# Nanobody design against a Cytophagales arsenate reductase

The target is a glutaredoxin-family arsenate reductase from Cytophagales.

Target sequence: MEFSNRQVTIFYKPEEKKDKNTYDLAMQLSEHILGIDVLKQKITETQLIEILNHLKRTPADLVDKSSDTYIKKYEGVDLTDDDWIKALTANPEMLFTPIVFFGKRGMLVDTPSRVLDLDPTHGFNDLKT

Starting nanobody, numbered sequentially along the chain: QVQLVESGGGLVQAGGSLRLSCAASRRGSGFAIMAWFRQAPGKEREFVAKIIFFFDTATYGDSVKGRFTISRDNAEYLVYLQMDSLKPEDTAVYYCAATRNFNDSSRPEDYDYWGQGTQVTVSS

Every structure and binding outcome here is computed, not measured.

## Trial 1

Q: What does G28Y+G30I do in the binder's CDR1?

A: Computed binding goes down, and the starting design remains the reference. Both glycines lie lightly against the target, Gly28 by Glu31 and His32, Gly30 by Gln7, Ile33 and Leu34. With bulky replacements, no reliable complex is predicted. Crowding is plausible, but neither mutation can be blamed individually.

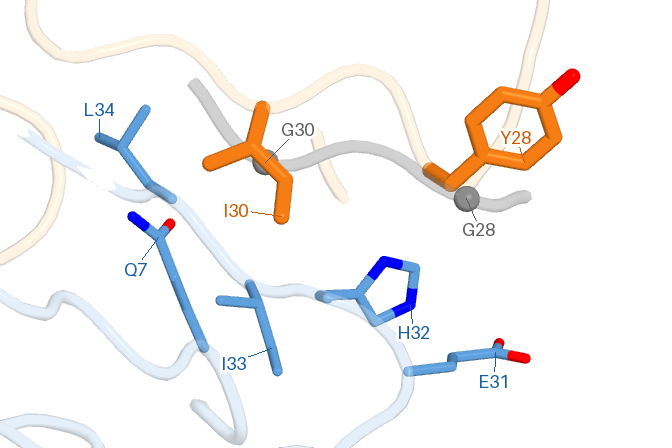
G28Y+G30I near target Gln7, Glu31, His32, Ile33 and Leu34, with old side chains gray, new ones orange and target residues blue. Dashes in these pictures mark polar contacts in a single prediction; the text goes by what most predictions agree on, which may be fewer bonds.

## Trial 2

Q: How does A58I, in CDR2, fare?

A: It is predicted to be beneficial and joins the reference. Neither alanine nor isoleucine makes a lasting contact with the target here, so the contacts do not explain the gain.

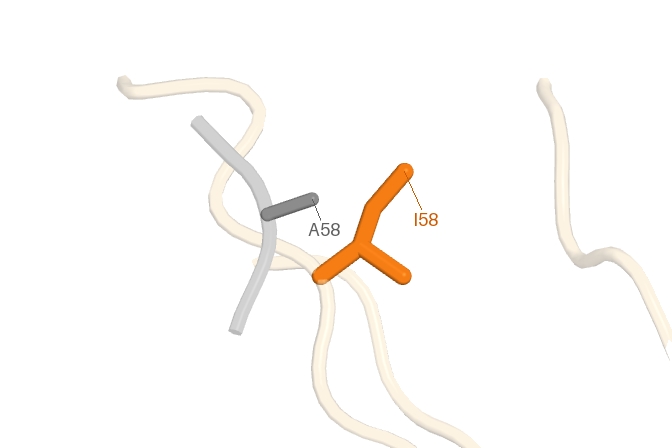
A58I, with no target residue near enough to draw.

## Trial 3

Q: What if N101K places a positive charge in CDR3?

A: Computed binding falls, and the mutation is dropped. Binder Asn101 only grazes target Gln41, as does the lysine. The added length and charge find no new partner, though the contacts reveal no cause for the loss.

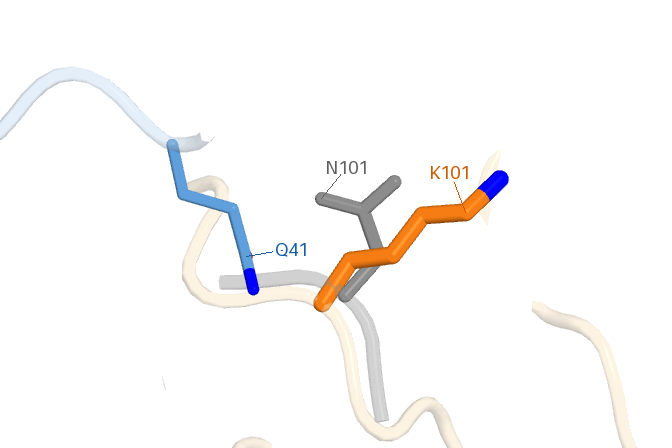
N101K beside target Gln41.

## Trial 4

Q: What comes of F54I+F102Y, in CDR2 and CDR3?

A: The pair is predicted to be beneficial, and both are kept. Binder Ile54 stays against target Thr9, Phe11 and Phe101, a largely nonpolar strand surface suited to its side chain, but gives up Ile51.

Binder Tyr102 retains the phenylalanine's packing on target Ile36 and Gln47 and its backbone hydrogen bond to Gln41. It also shows packing on Phe11 and a backbone bond to Gln47, though the starting design had both. Binder Thr57 gains a hydrogen bond to target Glu50. The credit cannot be divided between the mutations.

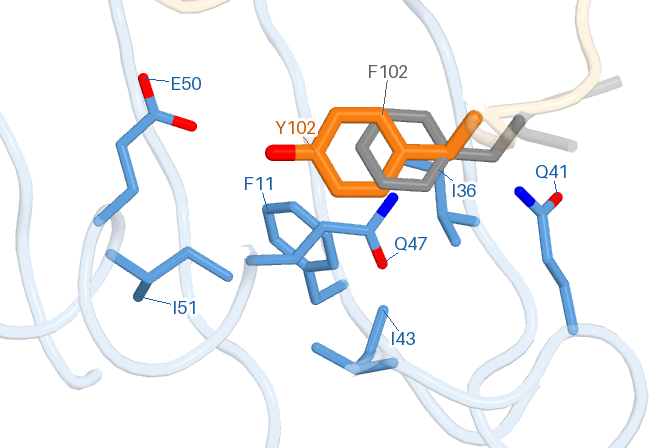
F102Y among target Phe11, Ile36, Gln41, Gln47 and their neighbors.

## Trial 5

Q: Does R27N, in CDR1, change anything?

A: Computed binding goes down, so the arginine stays. Binder Arg27 forms a salt bridge with target Glu31 in the starting design, although it only brushes that residue in the reference. The shorter, neutral asparagine has no stable contact, suggesting that even a loose charge attraction helps.

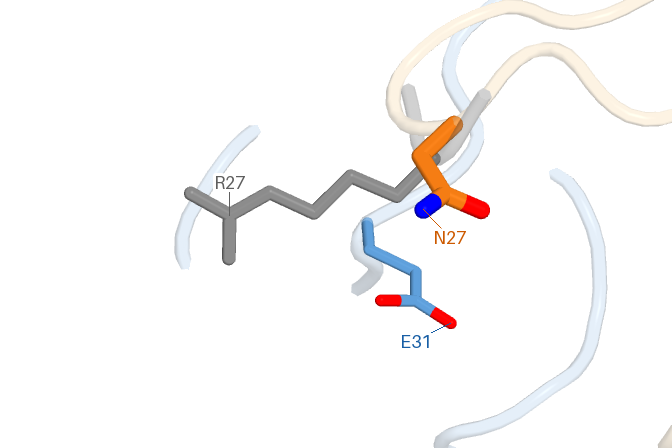
R27N near target Glu31.

## Trial 6

Q: What happens with F55V in CDR2?

A: It is predicted to be strongly deleterious and is discarded. Binder Phe55 rests against Glu50, Ile51 and His54 on a target helix and against Phe101 on a strand. With valine, no dependable pose emerges. A small branched side chain probably cannot span this surface.

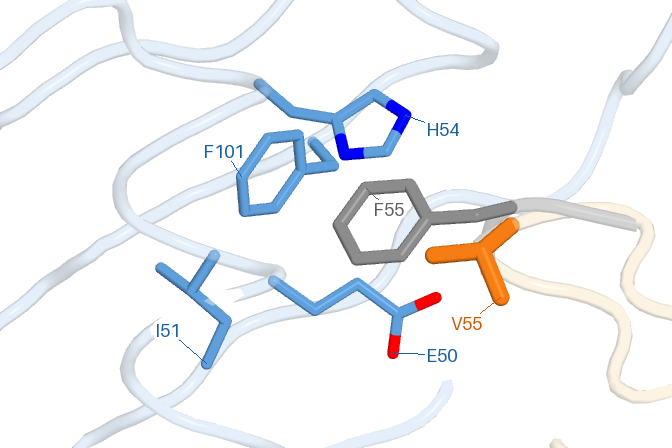
F55V, overlaid on the earlier design's pose, with target Glu50, Ile51, His54 and Phe101.

## Trial 7

Q: How does Y102Q, trading a CDR3 ring for an amide, turn out?

A: It is predicted to be neutral, and the reference keeps tyrosine. Glutamine loses the packing on target Phe11 but retains Ile36 and the backbone bond to Gln41. It also packs against Gln41 and hydrogen bonds to Gln47 and the backbone of Lys42, while binder Thr57 loses its bond to target Glu50. Polar contacts seem able to compensate for the ring.

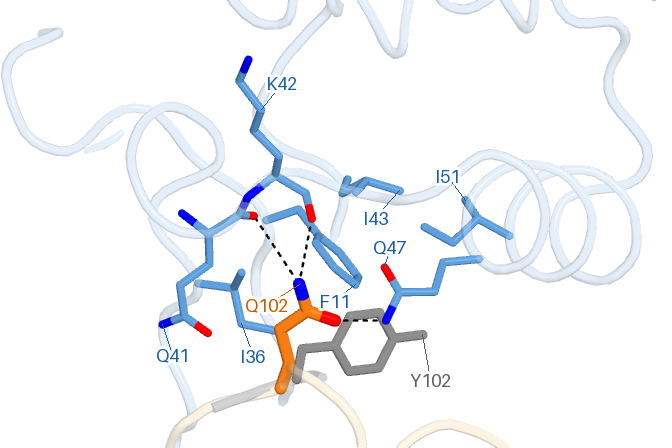
Y102Q with target Phe11, Ile36, Gln41, Lys42 and Gln47.

## Trial 8

Q: What about N101R in CDR3?

A: Computed binding declines, and binder Asn101 stays. Like asparagine, arginine makes only glancing contact with target Gln41. The contacts again offer no explanation, but both long, positive side chains tested here do worse.

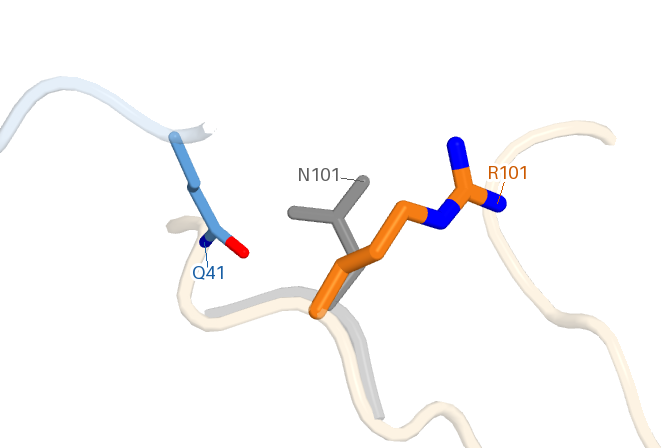
N101R beside target Gln41.

## Trial 9

Q: Where does F55L leave the design?

A: Computed binding drops sharply, so binder Phe55 is retained. Leucine still packs against target Glu50 but loses Ile51, His54 and Phe101, and the bond from binder Thr57 to Glu50 disappears. Taken with valine, this suggests that hydrophobicity is insufficient and that the site needs the ring's breadth.

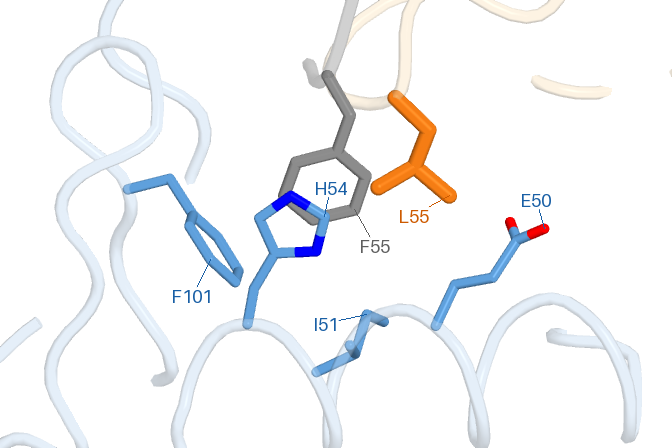
F55L with target Glu50, Ile51, His54 and Phe101.

## Trial 10

Q: What is the effect of G28T+S29N+F31L+D104W, across CDR1 and CDR3?

A: Computed binding goes up, and all four enter the reference. In CDR1, position 28 shifts its backbone hydrogen bond from target Glu31 to His32. Position 29 exchanges its bond to His32 for a backbone-to-backbone bond with Ile33, at a target strand. Binder Leu31 preserves the backbone bond to target Gln7, against which framework Tyr77 now packs.

In CDR3, Asp104 has no persistent contact, whereas Trp104 lies on Thr46, Gln47 and Glu50 of the target helix. That swaps a negative charge for a broad ring near a glutamate. Either region could account for the gain.

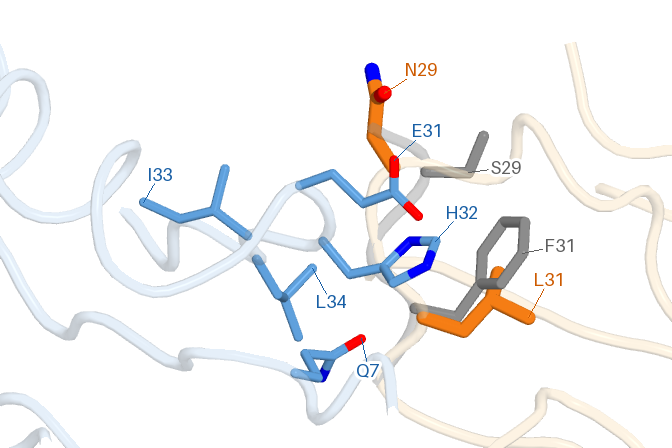
S29N+F31L along target Gln7, Glu31, His32, Ile33 and Leu34.

## Trial 11

Q: What does G30L do by itself in CDR1?

A: The mutation is predicted to be strongly deleterious and is set aside. Leucine packs on target Ile33 and Leu34, which glycine only skims. However, binder Thr28, Asn29 and Leu31 lose their backbone bonds to target His32, Ile33 and Gln7, respectively. Glycine's small size or flexibility probably lets the loop settle close enough to make them.

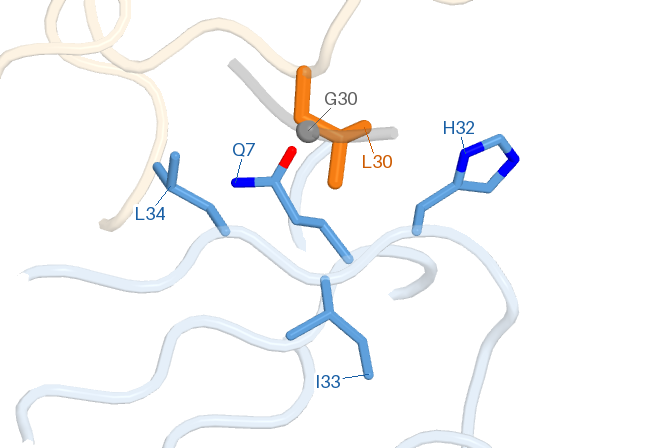
G30L with target Gln7, His32, Ile33 and Leu34.

## Trial 12

Q: How does Y102N, in CDR3, compare with the reference?

A: Computed binding rises, and this becomes the reference. Asparagine keeps the packing on target Ile36 and the backbone bonds to Gln41 and Gln47, but sheds tyrosine's packing on Phe11, Ile43 and Gln47. Binder Thr57 also loses its bond to target Glu50, and binder Trp104 leaves target Thr46. These losses do not explain the gain, but they suggest the ring is dispensable.

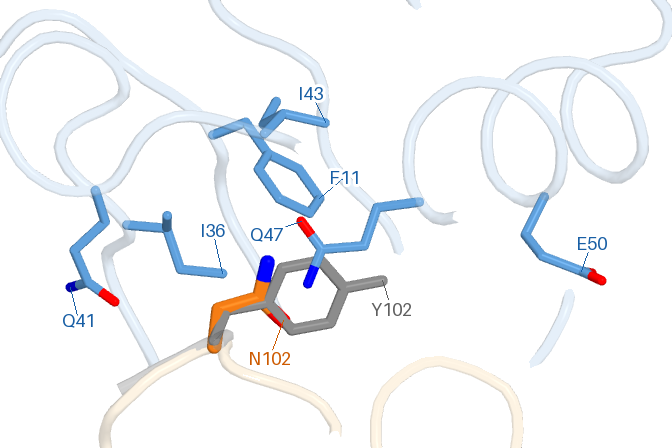
Y102N with target Phe11, Ile36, Gln41, Ile43 and Gln47.

## Trial 13

Q: What follows from F53Q in CDR2?

A: Computed binding falls steeply, and the phenylalanine stays. Binder Phe53 has only a marginal contact with target Gln7, yet the glutamine variant yields no trustworthy pose. So small a contact hardly explains this; the ring may instead support the binder's own loops.

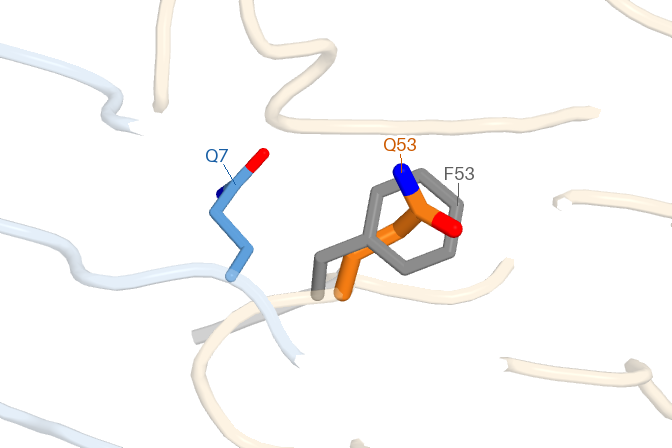
F53Q, overlaid on the earlier design's pose, near target Gln7.

## Trial 14

Q: How does N102R fare in CDR3?

A: A strongly deleterious effect is predicted, so asparagine remains. Binder Asn102 sits against target Ile36 with backbone bonds to Gln41 and Gln47, while arginine gives no convincing complex. Since tyrosine fits, bulk alone is an unlikely cause. Positive charge near target Lys40 and Lys42 may be responsible.

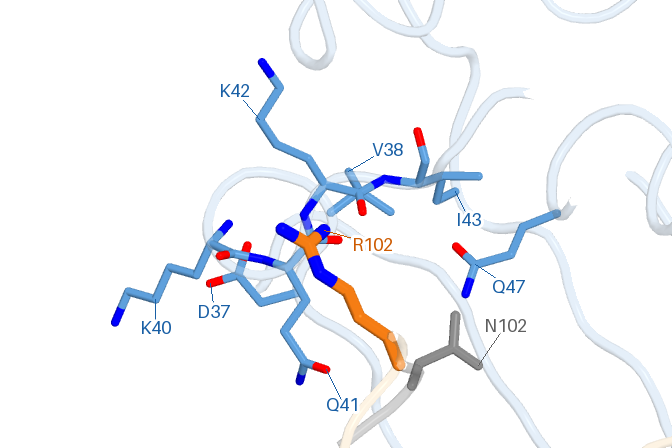
N102R, overlaid on the earlier design's pose, near target Lys40, Gln41, Lys42 and Gln47.

## Trial 15

Q: What happens when G30L+I54V+R100T+N102T alters all three CDRs?

A: Computed binding goes far down, and none is kept. In the reference, binder Gly30 skims the target, Ile54 covers target Thr9, Phe11 and Phe101, Arg100 lies on target Leu34, and Asn102 bonds to target Gln41 and Gln47. The variant has no reliable pose. G30L is damaging enough alone that little can be inferred about the others.

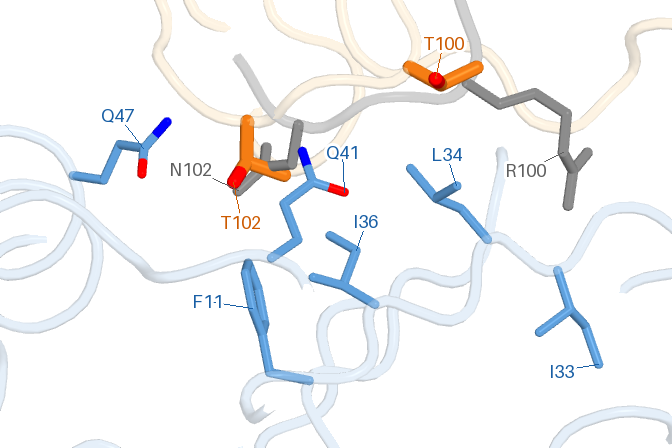
R100T+N102T near target Phe11, Leu34, Ile36, Gln41 and Gln47.

## Trial 16

Q: What does G30P+R100E+N102Y+W104D do across CDR1 and CDR3?

A: The set is predicted to be strongly deleterious and is not adopted. Binder Pro30 packs on target Gln7, His32, Ile33 and Leu34, but binder Thr28 and Asn29 lose their backbone bonds, echoing G30L. Framework Tyr77 also leaves target His32.

In CDR3, Glu100 scarcely reaches target Leu34, and Asp104 only brushes target Gln47, giving up tryptophan's packing there and on Glu50. Tyr102 regains packing on target Phe11 and Gln47 but lacks the backbone bond to Gln47. Any of these changes could contribute.

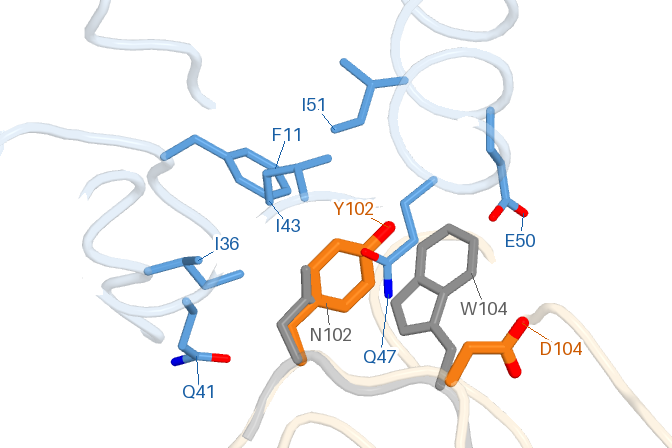
N102Y+W104D near target Phe11, Ile36, Gln41, Gln47 and Glu50.

## The best design and what the target wants

The best design comes from trial 12. It carries G28T+S29N+F31L+F54I+A58I+F102N+D104W, has a confidently modelled interface, and is predicted to bind far better than the start.

Final sequence: QVQLVESGGGLVQAGGSLRLSCAASRRTNGLAIMAWFRQAPGKEREFVAKIIFIFDTITYGDSVKGRFTISRDNAEYLVYLQMDSLKPEDTAVYYCAATRNNNWSSRPEDYDYWGQGTQVTVSS

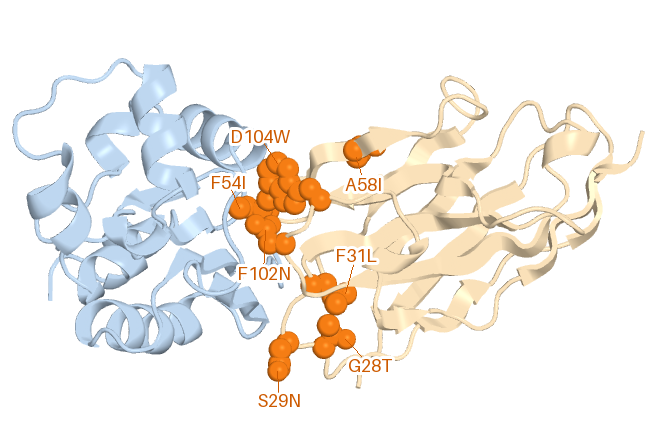
The final complex, with the target pale blue, the binder pale orange and side chains that differ from the start as orange spheres.

In CDR1, the predictions favor backbone hydrogen bonds from positions 28, 29 and 31 to target His32, Ile33 and Gln7, with glycine at 30 and arginine at 27. Nearby, framework Ala75 and Tyr77 hydrogen bond to target Asn5 and Gln7.

In CDR2, they favor phenylalanine at 53 and especially its broad ring at 55, spanning target Glu50, Ile51, His54 and Phe101. A hydrophobic residue at 54 covers target Thr9, Phe11 and Phe101, and isoleucine at 58 helps for reasons unseen.

In CDR3, they favor a compact, neutral asparagine at 102, beside target Ile36 and backbone-bonded to Gln41 and Gln47. Arg100 on target Leu34 and Trp104 on the target helix complete the interface, though neither is tested alone.

The predictions argue against bulk at binder position 30, glutamine at 53, smaller aliphatic residues at 55, and positive charge at 101 or 102. Extra packing appears not to pay when it costs CDR1 its backbone bonds.